Student: The target is bacterial peptide deformylase: MSILKILLYPDNRLRNKAEYVNSIDNNTQIIINNLLDTLYYNKGIGLSATQVNIHKKIIVLNIEKEIILINPELIYKSNEKIDYIKEGCLSIPNIFYSVPRYKTIKIKALDRNGNKLIINSKNNYLLSICIQHEIDHLNGKLFIDYLSELKKSIIFRKINKYIKINDINK

The starting binder is this nanobody: DVQLQESGGGLVQAGGSLRLSCAASGSFSDFTTVGWWRQAPGKEREFVARIMGQFYLSLADSVKGRFTISIDSAENTLALQMNRLKPEDTAVYYCFAKLRTEYWGQGTQVTVSS

Backbone model:
């Protein structure tokens, strides 16, 4: 069990693109376990490896059940979007906004054992939003990137206050 | 170990309303999923309503427009408001919470008479 440090906005390492996972080995399993432990410790529903400064295409989700996504790729996106469900992010604490997301998606990925995995979000809009959110992390994108510059400046100030109050980065 | 305690069940006529409450020994914010499930006699336990990620509300099709789920942060209680009750809503209603481990309440009986 190891709880990893979650990078906080505006840490530039959150902008690094994740690398394709070429082999699923014992180190990959350690990374997945540490991501899951970190997710549960922080009571989150999704976490990308990029958020803990591991630049590999690995996502862990806790939405109804544990879901591990390695090398996820969107293979379908609906024409319709959803913009009324609020998102939060462990890297941007206490900040919640709705941003436009594809209503329905289909992805392909590998599970933690290297088996092929197809997920169709169908009517599970939270699953659709969370997968898109976590894939964005792998590409160095944050959900606040959809917001106005005014909102982003307010968020920046709030996060700096959060860091100071909670004595993070000592 | 988390303990969940339901209250507010009882007997009600069809078309009536009931409000179920669930108290937890810990904060409901400690869980990624909280909700209500029910089990009618001779049937499997079925989903009724839940809140995921503190924001995402989901209701079973059979209760949409009639039931409302909410968390009262001040009282730290999970509530199920049940309106326009039907005899087919008769069941034992269970409070549910999950982070990694699933936690279930003991259940509260709801009986809807015609």
């Amino acid at each position: 069990m190891s709880i990893l440090k979650i990078l906080l906005y505006p840490d530039n390492r959150l902008r690094n693109k994740a690398e394709y996972v070429n082999s699923i080995d014992n180190n990959t399993q350690i990374i997945i376990n540490n991501l899951l432990d970190t997710l549960y410790y922080n009571k989150g529903i999704g976490l990308s490896a990029t958020q803990v400064n591991i630049h590999k295409k690995i996502i862990v989700l806790n939405i109804e059940k544990e879901i591990i996504l390695i090398n996820p790729e969107l293979i379908y996106k609906s024409n319709e979007k959803i913009d009324y469900i609020k998102e939060g992010c462990l890297s941007i604490p206490n900040i919640f906004y709705s941003v436009p997301r594809y209503k329905t998606i289909k992805i392909k990925a590998l599970d933690r054992n290297g088996n092929k995995l197809i997920i169709n979000s169908k009517n599970n809009y939270l699953l659709s939003i969370c997968i898109q959110h976590e894939i964005d992390h792998l590409n160095g994108k944050l959900f606040i990137d959809y917001l106005s510059e005014l909102k982003k400046s307010i968020i920046f100030r709030k996060i700096n206050k959060y860091i100071k109050i909670n004595d993070i980065n000592k | 170990d988390v303990q969940l305690q339901e209250s507010g069940g009882g007997l009600v006529q069809a078309g009536g309303s009931l409000r179920l409450s669930c108290a937890a020994s810990g904060s409901f914010s400690d869980f990624t999923t909280v909700g209500w499930w029910r089990q009618a006699p001779g049937k499997e336990r079925e989903f009724v309503a839940r809140i995921m990620g503190q924001f995402y509300l989901s209701l079973a099709d059979s209760v949409k427009g009639r039931f409302t789920i909410s968390i009262d942060s001040a009282e730290n209680t999970l509530a199920l408001q049940m309106n326009r009750l039907k005899p087919e809503d008769t069941a034992v209603y269970y409070c549910f919470a999950k982070l990694r481990t699933e936690y279930w309440g003991q259940g509260t009986q709801v009986t809807v008479s015609s």

How does it sit?

Tutor: All structures and outcomes here come from modelling, so they are plausible but unmeasured. Numbering is sequential along each chain, with no antibody scheme.

In CDR1, Asp30 and Thr32 rest against target Lys43. In CDR2, Arg50 forms a salt bridge with target Glu64, while Met52, Phe55 and Tyr56 cover target Ile85, Lys86, Phe96 and Leu126. CDR3 reaches target Asp37, Tyr40, Lys43, Asn62 and Glu64.

Student: Binder Met52 leans on target Leu126. What does Met52→Thr do?

Tutor: Predicted affinity rises, making this mutant the current lead. Threonine still touches Leu126, although binder Phe55 leaves target Lys86. A shorter, less flexible side chain may make the contact more economically.

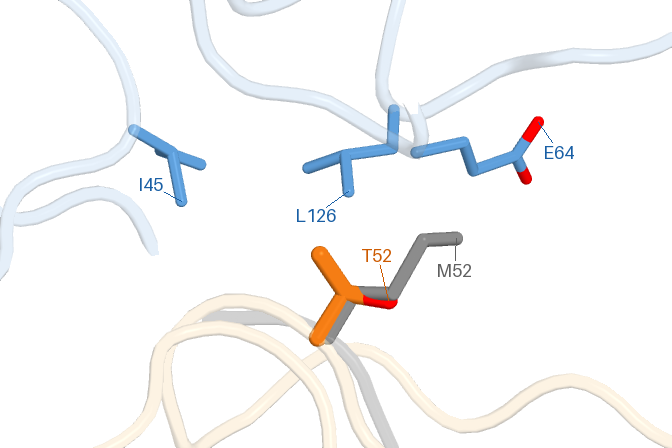
Met52→Thr near target Ile45, Glu64 and Leu126, with the old side chain gray, the new one orange and target residues blue. Here and below, any dashes link polar atoms that lie close in one sampled model; some don't hold up in repeat predictions, and the text doesn't count them.

Student: What about Tyr56→Ser/Lys98→Leu/Arg100→Asn? Tyr56 touches target Ile85 and Leu126, Lys98 hydrogen-bonds to the target's Glu64 backbone, and Arg100 pairs with target Asp37 while lying against Tyr40.

Tutor: That gives a large predicted loss, with no reliable placement of the binder. Removing an aromatic ring and two positive charges probably weakens several anchors, but their effects can't be separated.

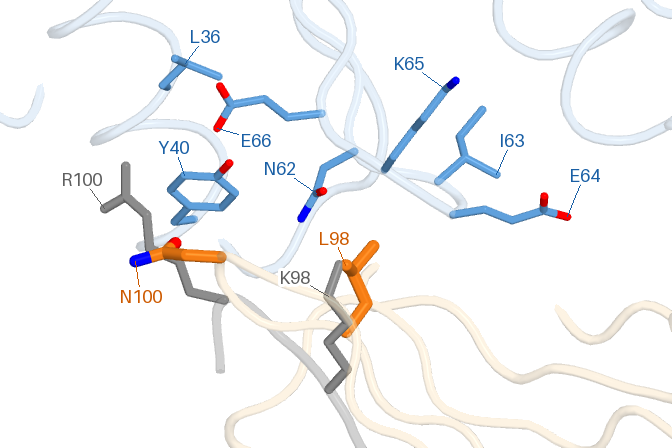
Lys98→Leu/Arg100→Asn near target Tyr40, Asn62 and Glu64.

Student: Gly53 only grazes target Ile45. How does Gly53→Gln fare?

Tutor: Predicted affinity falls. Glutamine reaches target Lys43 and the binder shifts, gaining contacts through Arg50 and Thr52 but losing Asp30's salt bridge to Lys43 and Thr32's hydrogen bond to target Asn62. A side chain here may not fit without displacing its neighbours.

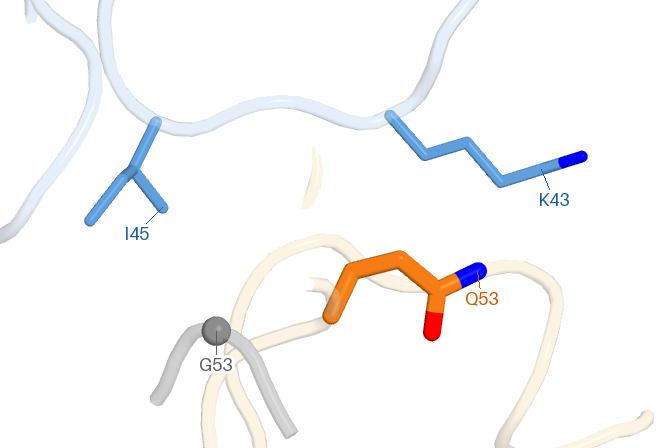
Gly53→Gln beside target Lys43 and Ile45.

Student: Thr32 contacts target Lys43, Ile45 and Asn62. What if it changes along with positions 53 and 56, in Thr32→Tyr/Gly53→Glu/Tyr56→Ile?

Tutor: Predicted affinity falls sharply, and no dependable pose emerges. Extra bulk at 32 and 53 could crowd the target loop around Lys43, though there are no contacts to confirm it.

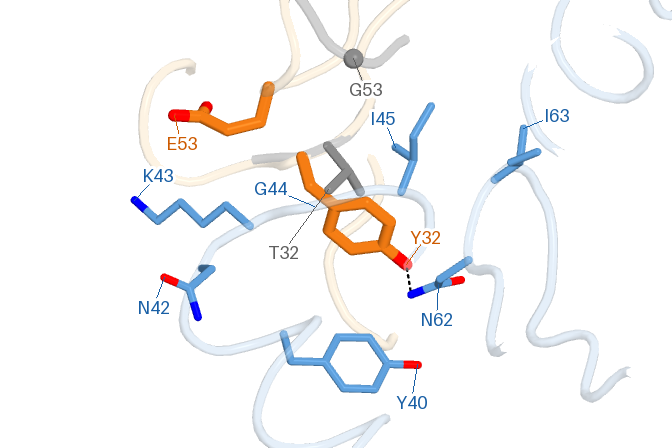
Thr32→Tyr/Gly53→Glu near target Tyr40, Lys43, Ile45 and Asn62.

Student: And Tyr56→Gly/Leu57→Pro/Ser58→Asp? Tyr56 lies against target Ile85 and Leu126, while the other two have no steady partner.

Tutor: This brings a large predicted gain and becomes the current lead, keeping Thr52. The binder shifts, and Gly56 makes a backbone-to-backbone hydrogen bond with target Lys86. Pro57 and Asp58 brush target Ile85, and Asp58 also Leu126. Arg50 gains target Asn124 and Leu126, and Thr52 gains Ile45, while CDR1 gives up some contact with Lys43 and Asn62.

Glycine may let the backbones approach while proline steadies the loop, but this mutant alone can't apportion the credit.

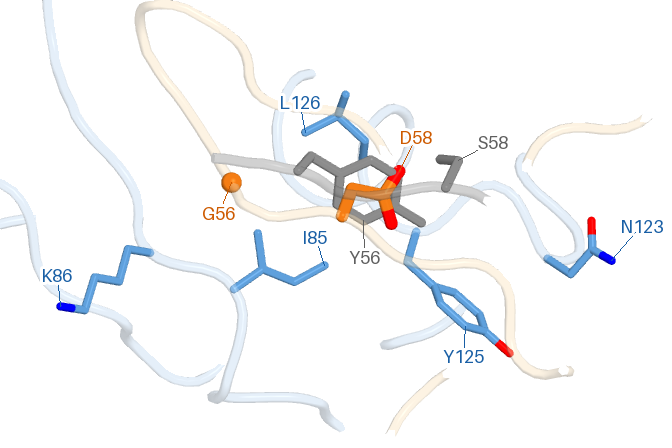
Tyr56→Gly/Ser58→Asp near target Ile85, Lys86, Tyr125 and Leu126.

Student: Ser29 hardly reaches target Lys43. Does Ser29→Gln matter?

Tutor: Predicted affinity is essentially unchanged, so the current lead stays. Glutamine makes the same glancing contact, suggesting a position at the edge of the interface.

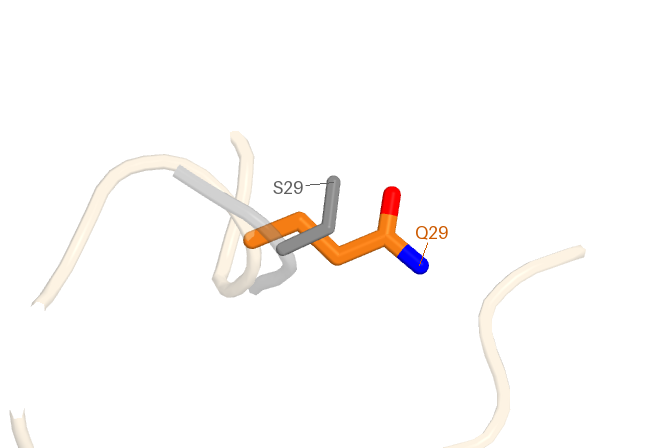
Ser29→Gln, with no target residue near enough to be drawn.

Student: Gly56 has that backbone bond to target Lys86. What happens with Gly56→Phe?

Tutor: There is a large predicted loss. The ring settles on target Ile85 and Leu126, as tyrosine did, and the backbone bond disappears. The binder shifts back toward its earlier contacts, with Arg50 and Thr52 losing their new partners. Since Pro57 and Asp58 remain, glycine itself appears necessary for the newer arrangement.

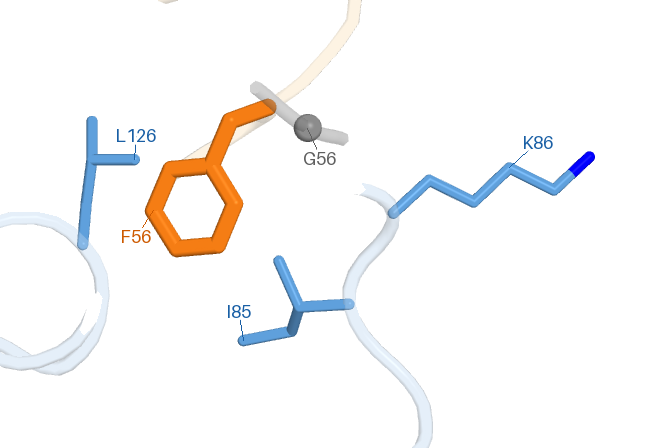
Gly56→Phe beside target Ile85, Lys86 and Leu126.

Student: Gln54 nestles against target Gly44, Ile45 and Leu90, and hydrogen-bonds to the backbones of Ile45, Gly46 and Gly88. What about Gln54→Trp?

Tutor: Predicted affinity falls steeply. Tryptophan lies against target Gly88 and Phe96 without those hydrogen bonds. Binder Gly56 also loses its bond to Lys86, and Phe55 its contact with target His133. Glutamine's slim amide can both donate and accept hydrogen bonds, which probably suits this backbone-lined site better than a broad ring.

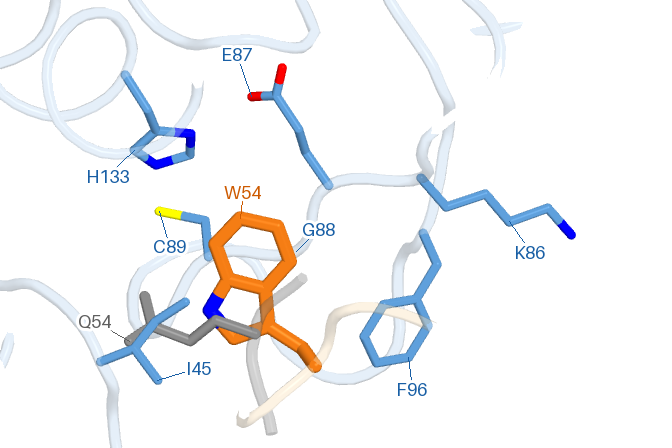
Gln54→Trp among target Ile45, Gly88, Phe96 and His133.

Student: Consider Ser29→Thr/Arg50→Ser/Phe55→Arg. Ser29 is peripheral, Arg50 holds target Glu64, Asn124 and Leu126, and Phe55 sits among target Ile45, Glu87, Leu126, Ile129, Cys130 and His133.

Tutor: The predicted loss is large, and the binder finds no convincing position. Putting a charge into a mostly hydrophobic pocket while removing a salt bridge is a likely cause, although neither substitution is tested alone.

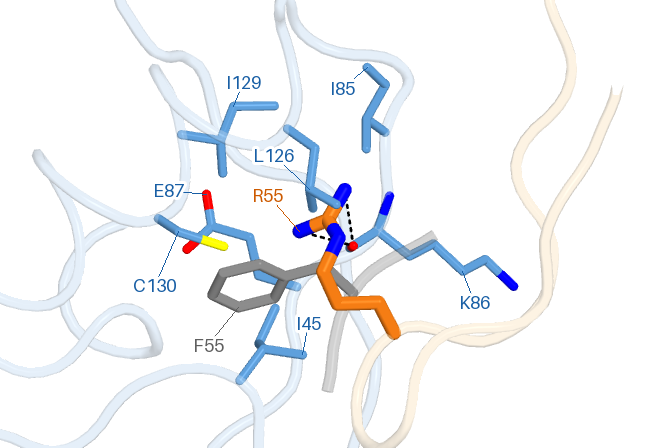
Phe55→Arg among target Ile45, Glu87, Leu126, Ile129 and Cys130.

Student: Thr32 now rests on target Lys43 and Gly44. What does Thr32→Tyr do by itself?

Tutor: Predicted affinity falls. Tyrosine touches target Tyr40 and Lys43 and hydrogen-bonds to the Tyr40 backbone, but binder Leu99 loses its own contact with Tyr40. The new ring seems to compete with CDR3 for the same surface.

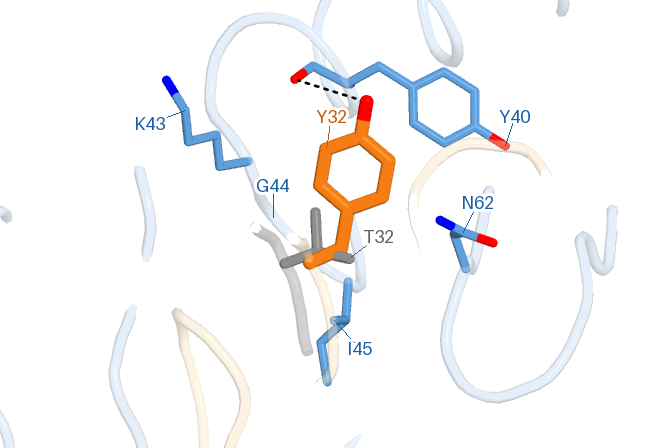
Thr32→Tyr beside target Tyr40, Lys43 and Gly44.

Student: Back at the glycine bonded to target Lys86, how does Gly56→Ile compare with the current lead?

Tutor: It produces a large predicted loss. Isoleucine touches target Lys86 and Phe96, but the backbone bond goes, and binder Gln54 loses its hold on target Gly44 and Ile45. New contacts around target Asn62 to Glu64 don't compensate. A branched side chain, like a ring, probably prevents the loop from seating closely.

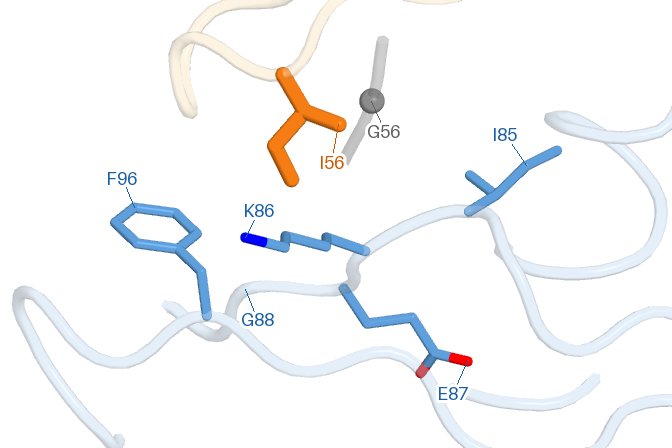
Gly56→Ile near target Ile85, Lys86 and Phe96.

Student: What of Phe55→Asp/Gly56→Trp/Arg100→Val? The old residues supply the pocket ring, the bond to target Lys86 and the salt bridge to target Asp37.

Tutor: Predicted affinity falls a long way, leaving no trustworthy pose. Each substitution could contribute: aspartate is costly to bury, tryptophan adds bulk where the backbones meet, and valine can't form a salt bridge.

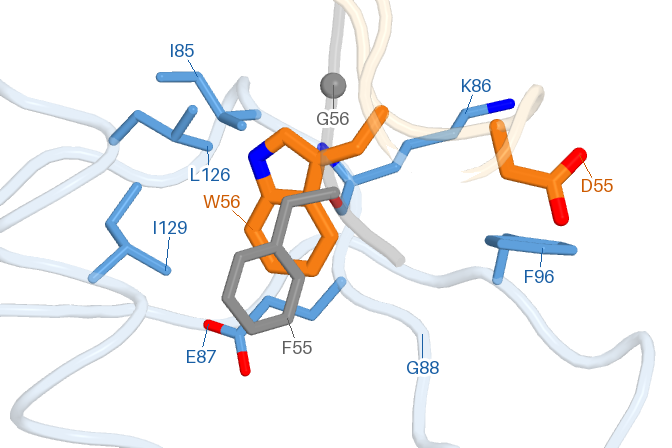
Phe55→Asp/Gly56→Trp laid onto the earlier design's pose, near target Lys86, Glu87, Phe96 and Leu126.

Student: And Gly56→Phe/Leu99→Arg/Arg100→Asn? Besides those links to Lys86 and Asp37, this involves Leu99, which touches target Tyr40 and bonds to Asn62 through its own backbone.

Tutor: Again the predicted loss is large, and the binder's placement is uncertain. Gly56→Phe is already very costly alone, so this says little about the two CDR3 substitutions.

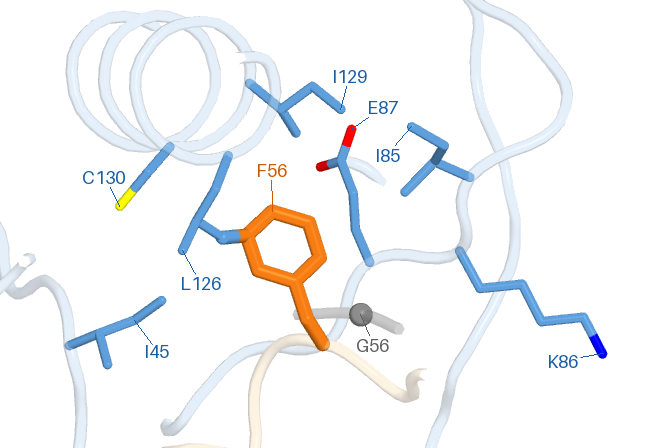
Gly56→Phe near target Ile85, Lys86 and Leu126.

Student: What about Thr32→Ala, where threonine lies against target Lys43 and Gly44?

Tutor: A predicted gain makes this the current lead. Alanine only skims target Lys43, Gly44, Ile45 and Asn62, so its own contacts don't explain the result. Perhaps a small side chain leaves neighbouring residues room to settle, which would also fit the loss with tyrosine.

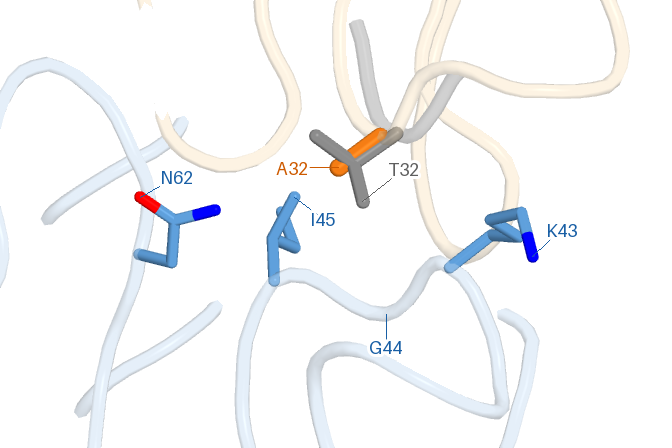
Thr32→Ala beside target Lys43, Gly44, Ile45 and Asn62.

Student: How does Ala32→Leu/Thr33→Ile/Pro57→Tyr do? Like Ala32, the others touch only lightly, Thr33 at target Ile45, Asn62 and Ile63, and Pro57 at target Ile85.

Tutor: Predicted affinity falls. Leu32 presses on target Tyr40, Lys43, Gly44 and Asn62, and Ile33 on Ile45 and Ile63, while Tyr57 still just grazes Ile85. Binder Asp30 gains a salt bridge to Lys43, but Leu99, Gln54 and Asp58 lose target Tyr40, Leu90 and Leu126, respectively. Bulk at 32 may again be displacing Leu99, though no substitution is isolated here.

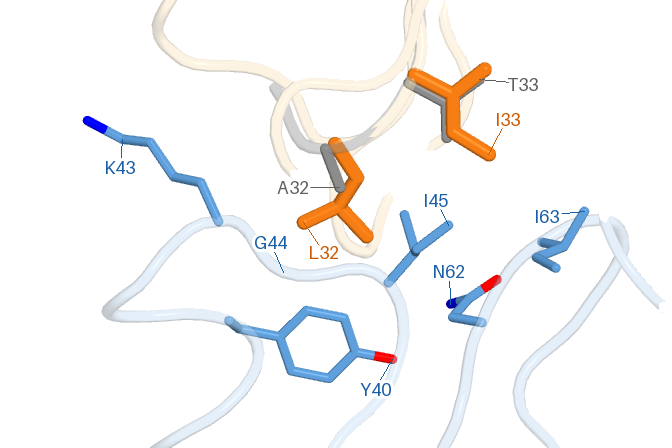
Ala32→Leu/Thr33→Ile near target Tyr40, Lys43, Ile45 and Ile63.

Student: Which design comes out best overall?

Tutor: The one carrying Thr32→Ala/Met52→Thr/Tyr56→Gly/Leu57→Pro/Ser58→Asp, with a confidently modelled interface and a large predicted gain over the start.

Its sequence is: DVQLQESGGGLVQAGGSLRLSCAASGSFSDFATVGWWRQAPGKEREFVARITGQFGPDLADSVKGRFTISIDSAENTLALQMNRLKPEDTAVYYCFAKLRTEYWGQGTQVTVSS

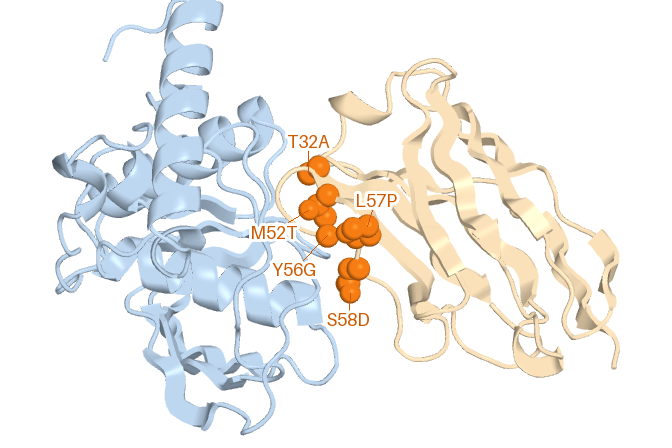
The final complex, with the target pale blue, the binder pale orange and side chains that differ from the start as orange spheres.

Student: So what does this target want from a binder?

Tutor: The predictions favor a closely seated CDR2. That means a slim amide at 54 to bond with the target backbone at Ile45 and Gly46, and glycine at 56 to meet the Lys86 backbone. Compact threonine at 52 and small alanine at CDR1 position 32 also help. Single substitutions support all four choices.

Other preferences rest on contacts and combined substitutions, so they are less certain. They include a hydrophobic ring at 55 for the pocket around target Ile129, arginines at 50 and 100 to pair with target Glu64 and Asp37, and leucine at 99 against target Tyr40. Pro57 and Asp58 belong to the favored loop, and framework Asp61 and Lys64 hydrogen-bond to target Tyr125 and Tyr84, but their individual value is untested.

The predictions disfavor bulk at 32, 53 and 56, a large ring at 54 and, more tentatively, charge at 55. A larger side chain can add contacts of its own and still lower predicted affinity, apparently by disturbing those its neighbours make.